Fitting an antibody to the tail of a MoaD/ThiS family protein

The most distinctive residue at this site is a phenylalanine near the very end of the chain. It follows two prolines and precedes an alanine and two glycines, which makes it the one large side chain on a slender tail. Our target is a MoaD/ThiS family protein from Nesterenkonia, possibly a single domain of it, and our binder is an antibody Fv.

The target sequence is: MSTLTIRLYAAAADAAGTHELTVQLEKPSRPLAEVLEELSQRGESLQRVCRQSSFLVNGTRTPVEKGTVAAGDVVDVLPPFAGG

The starting antibody is: VH: EVQLQESGPSLVKPSQTLSLTCSVTGDSVTSGDYSWIRKFPGNKLEYMGYITYDGDTFYHPSLKSRISITRDTSKNQYYLQLNSVTTEDTATYYCASMDDIVWGAGTTVTVSS VL: DIVLTQSPATLSVTPGDSVSLSCRASQSIWKGLHWYQQKSHESPRLLIKYANIRMSGIPSRFSGSGSGTDFTLSINSVETEDFGMYFCQQSYNDSFTFGGGTKLEIK

Co-folded model of the target and the binder:
Amino acid sequence: MSTLTIRLYAAAADAAGTHELTVQLEKPSRPLAEVLEELSQRGESLQRVCRQSSFLVNGTRTPVEKGTVAAGDVVDVLPPFAGG
Amino acid sequence: EVQLQESGPSLVKPSQTLSLTCSVTGDSVTSGDYSWIRKFPGNKLEYMGYITYDGDTFYHPSLKSRISITRDTSKNQYYLQLNSVTTEDTATYYCASMDDIVWGAGTTVTVSS
Amino acid sequence: DIVLTQSPATLSVTPGDSVSLSCRASQSIWKGLHWYQQKSHESPRLLIKYANIRMSGIPSRFSGSGSGTDFTLSINSVETEDFGMYFCQQSYNDSFTFGGGTKLEIK
């Protein structure tokens, strides 16, 4: 079973109802943008938060358009936060 | 460039409602999320809550029963209302843009008889 | 609530010294820790977000590290404009909290 872990902070966690999600991978790697589209399909609140969020792949800030993810990767979803 | 400015009374009596306005220029209250933060005497910061670009709100649980954050998109302003204040609510109040990482200059409010 | 404990409360240094400021969380917050600077008569300024992402316009002498519960803000070769208050803030959950602050002052 090939999976990756999504860690959700603040508004993203509230919108998803959890701090952690697991995504199954049918290929050795996938574009980060496709994974985020899957998250967005879970609901309008999560779609809104993800649109304003930045992302880490294994701790490295990763642009959505350039990023790829593989089995065992950890993606952090980083929404805006209070006071900056 | 985004600028935020707080306005409202500098003195409020206990049990009254504190009402503050944040005026936003250089960007729209509908294009980002906006927050209220306060700093107590003694340099302690407390996050109060925020209003999202589409009007949803989140309030810190410790204030949830007394706080309201609203906005007027035609005036490009958002507001803090804090009910039933006590002297413990004496602080400098800041409004802030979460997306542009900009804070207002702050306004000091004293709650005293 | 997630408690953030900053230490030391005051740090007295000479310009040119390198320093480390500590922030410890009462539970794991993964990378959800941010660092602010507030000088006298100014509003807070965000320096580092999400443990180690330096904001645009912040000098490279500022860096952040850590994850989980222990976080550090490092200032390599302190300059005179760096004196002031430093606060950490968590955004692991929407009940955002701040640390009590560290005062960086001239010796």

Every structure and outcome here is a computed prediction, and none has been checked at the bench. Antibody residues carry HC for the heavy chain or LC for the light chain, numbered sequentially along each, and residues without a prefix belong to the target.

In the starting model, the phenylalanine, Phe81, lies among HC Met98 and LC His34, Leu46, Lys49, Tyr50, Ser91 and Phe96. Beyond it, Ala82, Gly83 and Gly84 reach in between the two chains. The light chain also covers the strand bearing Arg7 and Tyr9, while the heavy chain meets a helix at Arg48 and Gln52. We compare each candidate with the parent, meaning the best design up to that point.

We begin with LC Gly32 to Ala, in CDR-L1, which is predicted to destabilize the complex. The glycine only grazes Tyr9. The added methyl group rests against that tyrosine, but the neighboring LC Lys31 loses its backbone hydrogen bond to it. Even a small side chain seems to upset the way this loop meets the strand, and we keep the glycine.

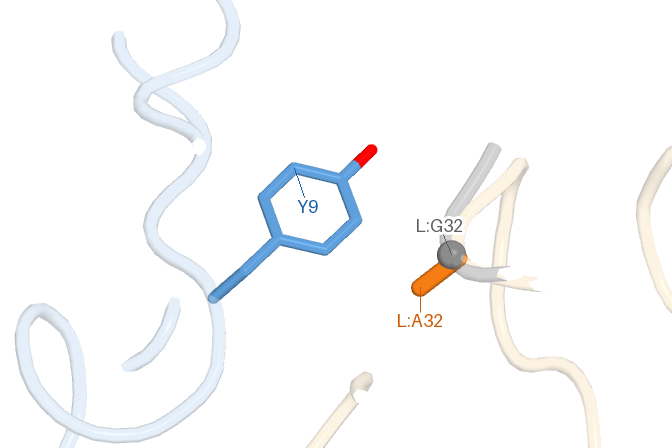
LC Gly32 to Ala beside Tyr9, with the old side chain in gray, the new one in orange and target residues in blue. Only one of the repeated predictions is pictured each time, with dashes for its possible hydrogen bonds; the text follows the consensus of the predictions, so the two can differ.

In the same loop, LC Trp30 to His is predicted to diminish binding. The tryptophan spreads over Arg7, Tyr9 and His19. Histidine keeps Arg7 and Tyr9 and hydrogen bonds to the arginine, and LC Tyr92 gains a backbone hydrogen bond to His19. But the smaller ring no longer covers His19, and the new bonds apparently cannot replace the broad face of an indole. The parent stands.

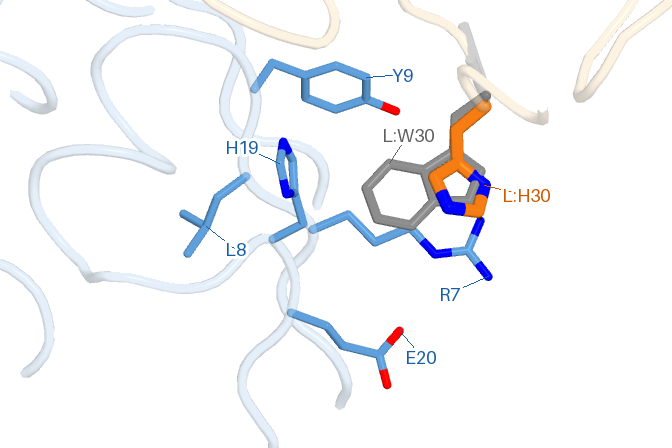
LC Trp30 to His, with Arg7, Tyr9 and His19.

Changing LC Tyr50 to Phe, in CDR-L2, is predicted to destabilize the complex severely. The tyrosine lies against Leu78 and Phe81 and hydrogen bonds to the backbone of Pro79. Phenylalanine touches all of these, and Tyr9 too, but has no hydroxyl to make the bond. Elsewhere, HC Met98 leaves Pro80, HC Tyr53 leaves Arg48, and the LC Lys31 bond to Tyr9 gives way to simple packing. The hydroxyl probably helps hold the base of the tail in register, so tyrosine stays.

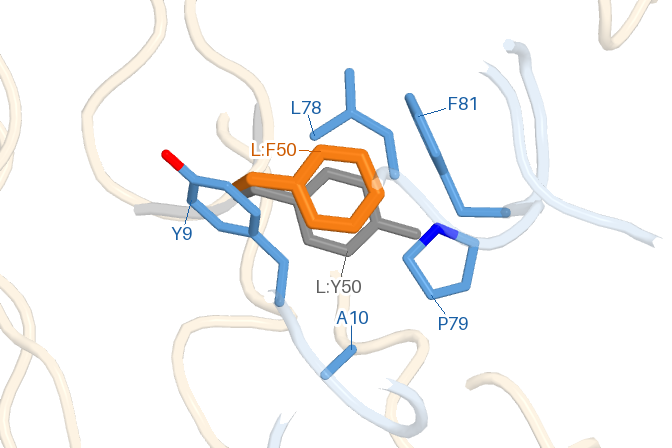
LC Tyr50 to Phe near Tyr9, Leu78, Pro79 and Phe81, with the old binder laid onto the new pose.

The next candidate combines LC Trp30 to Ser with LC Ser91 to Ala, and a steep fall in binding is predicted. At LC position 30, serine retains only Tyr9. In CDR-L3, the new alanine gives up the contact with Phe81 and merely brushes Tyr9 and Ala10. The hold on Gly83 also loosens, as HC Trp103 stops packing there and LC Tyr36 loses its hydrogen bond. We cannot divide the blame between the changes, and neither is kept.

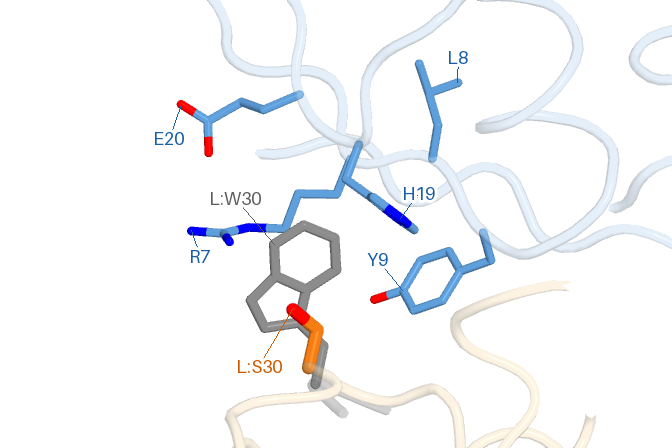
LC Trp30 to Ser, with Arg7, Tyr9 and His19.

Pairing HC Met98 to Leu with LC Trp30 to Ser is predicted to leave the complex far less stable. In the parent, the CDR-H3 methionine runs along Pro80, Phe81 and Ala82, while the tryptophan covers the strand. The candidate cannot be placed reliably on the target, so we have no new contacts to read. Disturbing both patches at once may be too much, and the parent is unchanged.

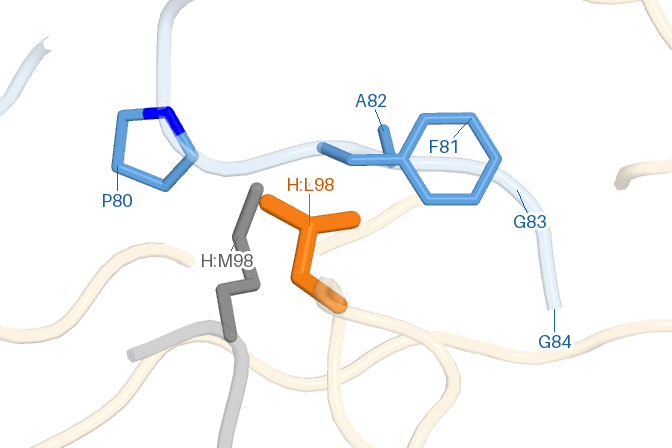
HC Met98 to Leu, with the tail from Pro80 to Gly84.

Over in CDR-H2, HC Tyr53 to Phe leaves predicted binding about where it was. Both rings rest on Arg48 and Gln52. Unlike LC Tyr50, this tyrosine makes no hydrogen bond to the target, which would explain why its hydroxyl is dispensable. With nothing gained, we retain the parent.

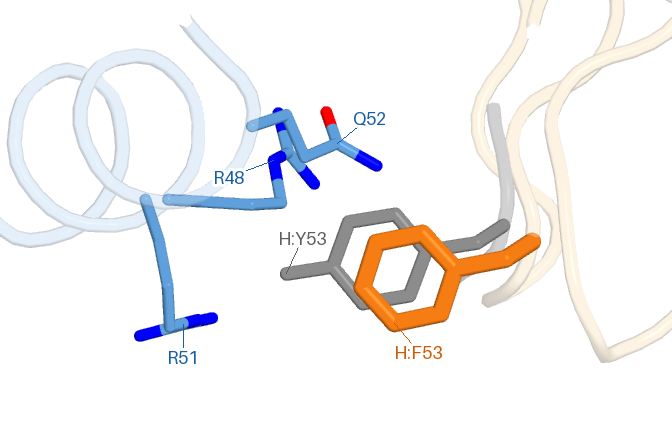
HC Tyr53 to Phe, with Arg48, Arg51 and Gln52.

With LC Ser91 to Pro, the prediction is a greatly destabilized complex. The serine sits against Phe81, whereas the proline candidate yields no trustworthy binding arrangement. Proline restricts the backbone and removes its amide hydrogen, so it may distort this wall of the pocket. We keep serine.

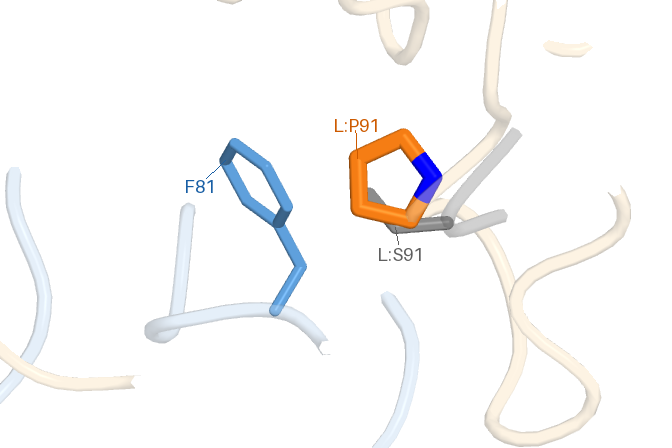
LC Ser91 to Pro beside Phe81, with the variant laid onto the earlier design's pose.

Two places along, LC Asn93 to Asp is predicted to boost binding. Either side chain makes only glancing contact with Ala10, and the one difference elsewhere is that LC Tyr36 loses its hydrogen bond to Gly83. The contacts do not explain the gain. This candidate becomes the parent.

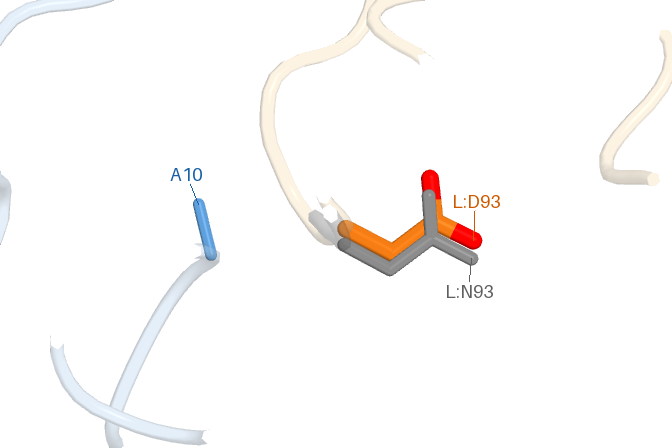
LC Asn93 to Asp beside Ala10.

Now we take LC Ile53 to Leu together with LC Asp94 to Ser, a pair predicted to stabilize the complex. The CDR-L2 isoleucine leans on Arg61, while leucine only skims Arg61 and Leu56. In CDR-L3, the aspartate sits close to Asp14, one negative charge beside another, and serine replaces that encounter with a hydrogen bond. Relief of the repulsion is a plausible explanation, although neither change is tried alone. Both go forward into the new parent.

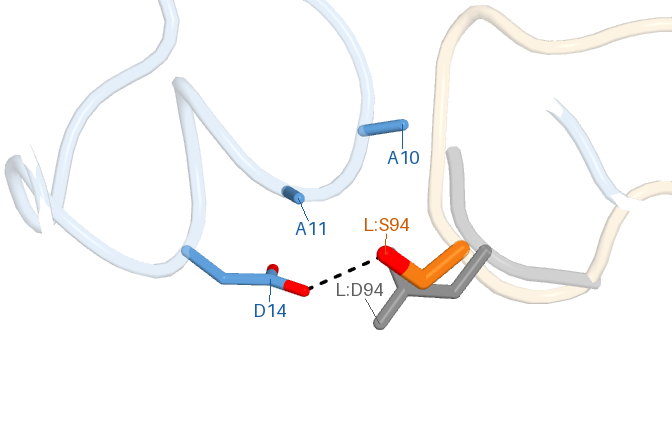
LC Asp94 to Ser, with Ala10, Ala11 and Asp14.

Back in CDR-L1, LC Gly32 to Met is predicted to diminish binding sharply. Where glycine hardly meets Tyr9, methionine presses on both Tyr9 and Leu78. LC Trp30 moves off His19 and picks up Leu56 and Asp76, and the hydrogen bonds from LC Lys31 to Tyr9 and from LC Tyr50 to Pro79 disappear. Taken with the alanine result, this suggests that a side chain here acts as a wedge, doing more harm the larger it is. Glycine remains.

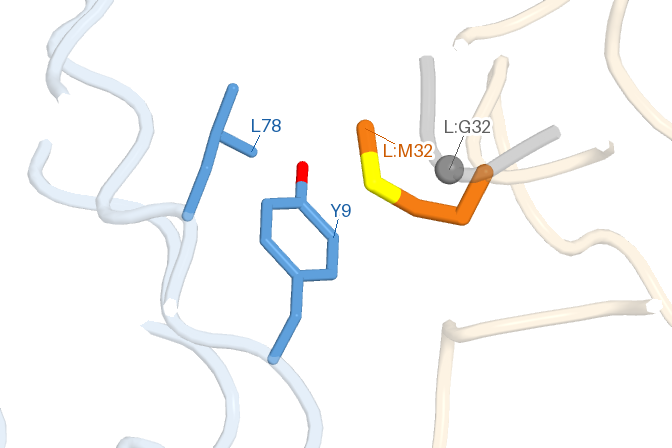
LC Gly32 to Met, with Tyr9 and Leu78.

On its own, HC Met98 to Leu is predicted to destabilize the complex. Leucine touches Pro80, Phe81 and Ala82, just as methionine does, so the contacts alone give no reason. Perhaps the flexible, unbranched methionine follows the contour of the tail more closely. We leave it in place.

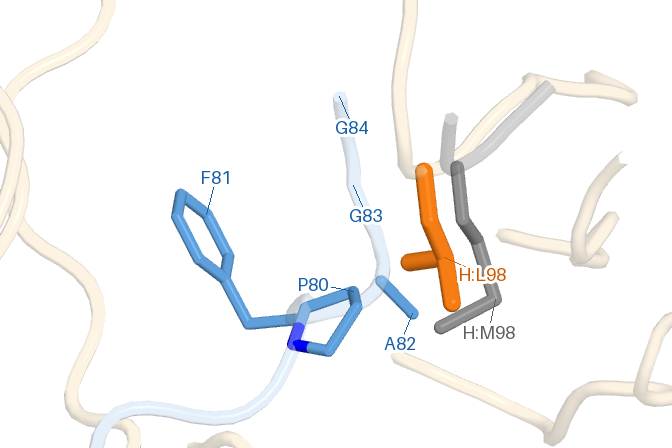
HC Met98 to Leu, with Pro80, Phe81 and Ala82.

When LC Trp30 to His is made in the current parent, binding is again predicted to diminish. Histidine packs against Arg7 and hydrogen bonds to it, but now lets go of both Tyr9 and His19. LC Tyr92 picks up Tyr9, evidently without making up the difference. Two backgrounds thus agree in favoring the tryptophan, and we keep it.

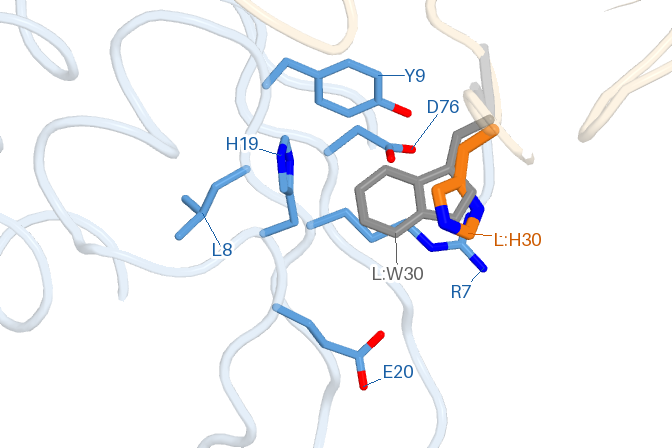
LC Trp30 to His, with Arg7, Tyr9, His19 and Asp76.

In CDR-H3, HC Ile101 to Ala is predicted to stabilize the complex. The isoleucine lies against Gly84, the terminal residue, while alanine only just reaches Gly83 and Gly84. Less contact does better here, possibly because the bulky, branched side chain crowds the tip of the tail. Alanine joins the parent.

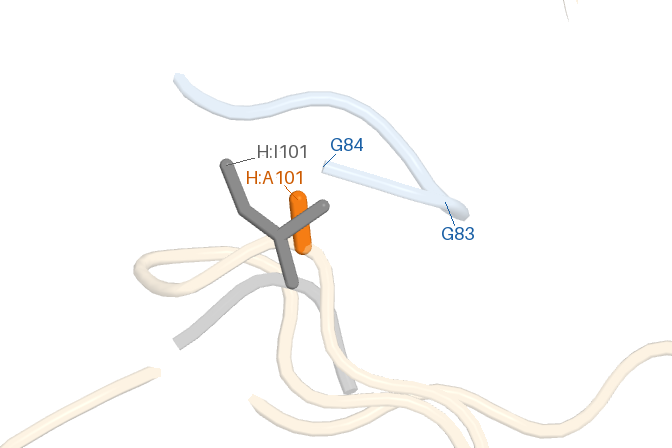
HC Ile101 to Ala, with Gly83 and Gly84.

For LC His34 to Leu, in CDR-L1, diminished binding is the prediction. Both residues touch Phe81, but the surroundings shift. HC Asp99 gains Pro80, HC Ala101 gains Gly84, and LC Tyr36 recovers its bond to Gly83. Against that, HC Ser35 and HC Ile37 stop packing against Ala82, and HC Asp33 loses a hydrogen bond to Gln52. The flat histidine ring may seat the tail better than a branched aliphatic group can, and it stays.

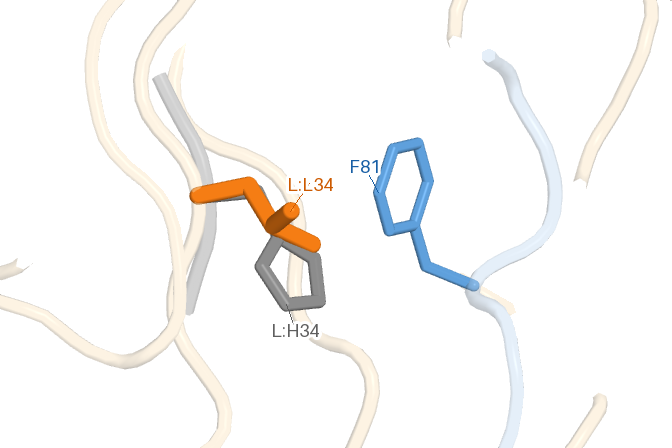
LC His34 to Leu beside Phe81.

The framework change LC Lys49 to Thr makes no appreciable difference to the predicted stability of the complex. Lysine touches Phe81 but brings its positive charge near Arg61, and threonine largely withdraws from both. The lost packing and the relieved repulsion may cancel. The parent keeps its lysine.

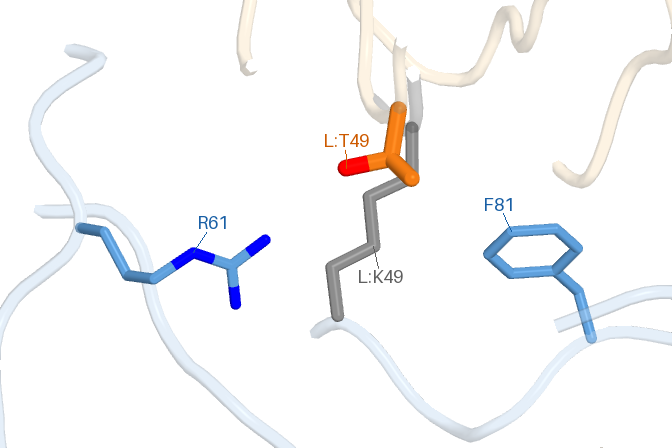
LC Lys49 to Thr, with Arg61 and Phe81.

HC Tyr53 to Ser is predicted neither to boost nor to diminish binding appreciably. In place of a ring lying on Arg48 and Gln52, serine offers a hydrogen bond to Arg48. HC Asp33 forms a salt bridge with that arginine, and HC Thr52 packs against it. Polar contacts seem to serve this helix about as well as an aromatic ring, and the parent is retained.

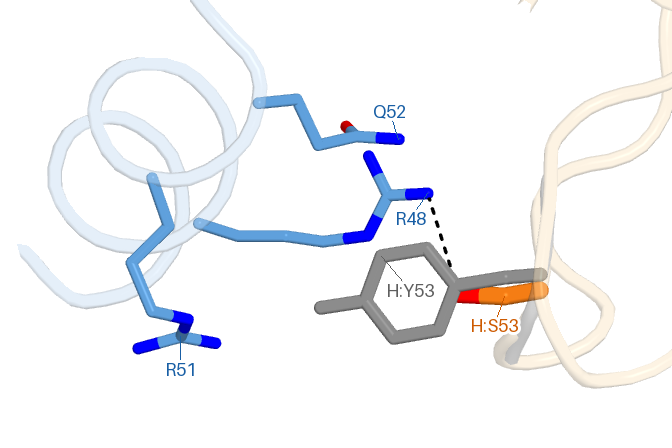
HC Tyr53 to Ser, with Arg48, Arg51 and Gln52.

The best design overall therefore carries HC Ile101 to Ala, LC Ile53 to Leu, LC Asn93 to Asp and LC Asp94 to Ser. Its interface is modelled with confidence, and it is predicted to bind far better than the starting antibody.

Its sequence is: VH: EVQLQESGPSLVKPSQTLSLTCSVTGDSVTSGDYSWIRKFPGNKLEYMGYITYDGDTFYHPSLKSRISITRDTSKNQYYLQLNSVTTEDTATYYCASMDDAVWGAGTTVTVSS VL: DIVLTQSPATLSVTPGDSVSLSCRASQSIWKGLHWYQQKSHESPRLLIKYANLRMSGIPSRFSGSGSGTDFTLSINSVETEDFGMYFCQQSYDSSFTFGGGTKLEIK

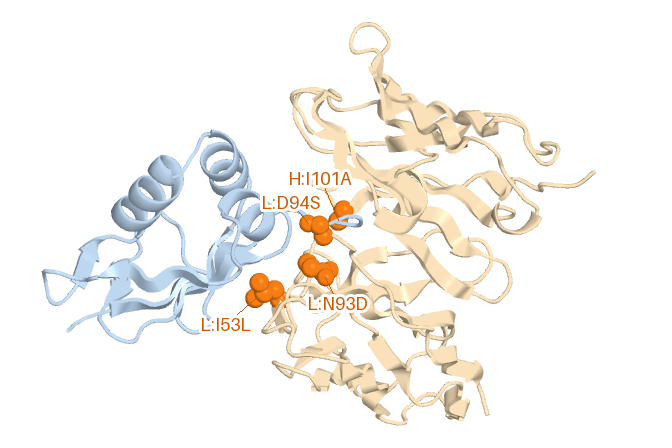
The whole final complex, with the target in pale blue, the binder in pale orange and the side chains that differ from the start as orange spheres.

So what does this target want? The predictions favor a fitted pocket around Phe81 and its neighbors, with a flexible methionine at HC 98, a histidine ring at LC 34, serine rather than proline at LC 91, and a tyrosine at LC 50 whose hydroxyl reaches the Pro79 backbone. The tip of the tail, held by HC Ser35 and HC Trp103, appears to prefer a small side chain at HC 101.

Along the strand, the predictions favor a broad tryptophan at LC 30 and no side chain at LC 32, which preserves the LC Lys31 backbone bond to Tyr9. Aspartate is preferred to asparagine at LC 93, for reasons unclear. Opposite Asp14, a neutral hydrogen bonding residue at LC 94 looks better than an acid, though that rests on a paired change. HC 53 and LC 49 tolerate the replacements tried. Above all, the models warn against added bulk or greasiness that wins a contact while costing the hydrogen bonds to Tyr9 and Pro79.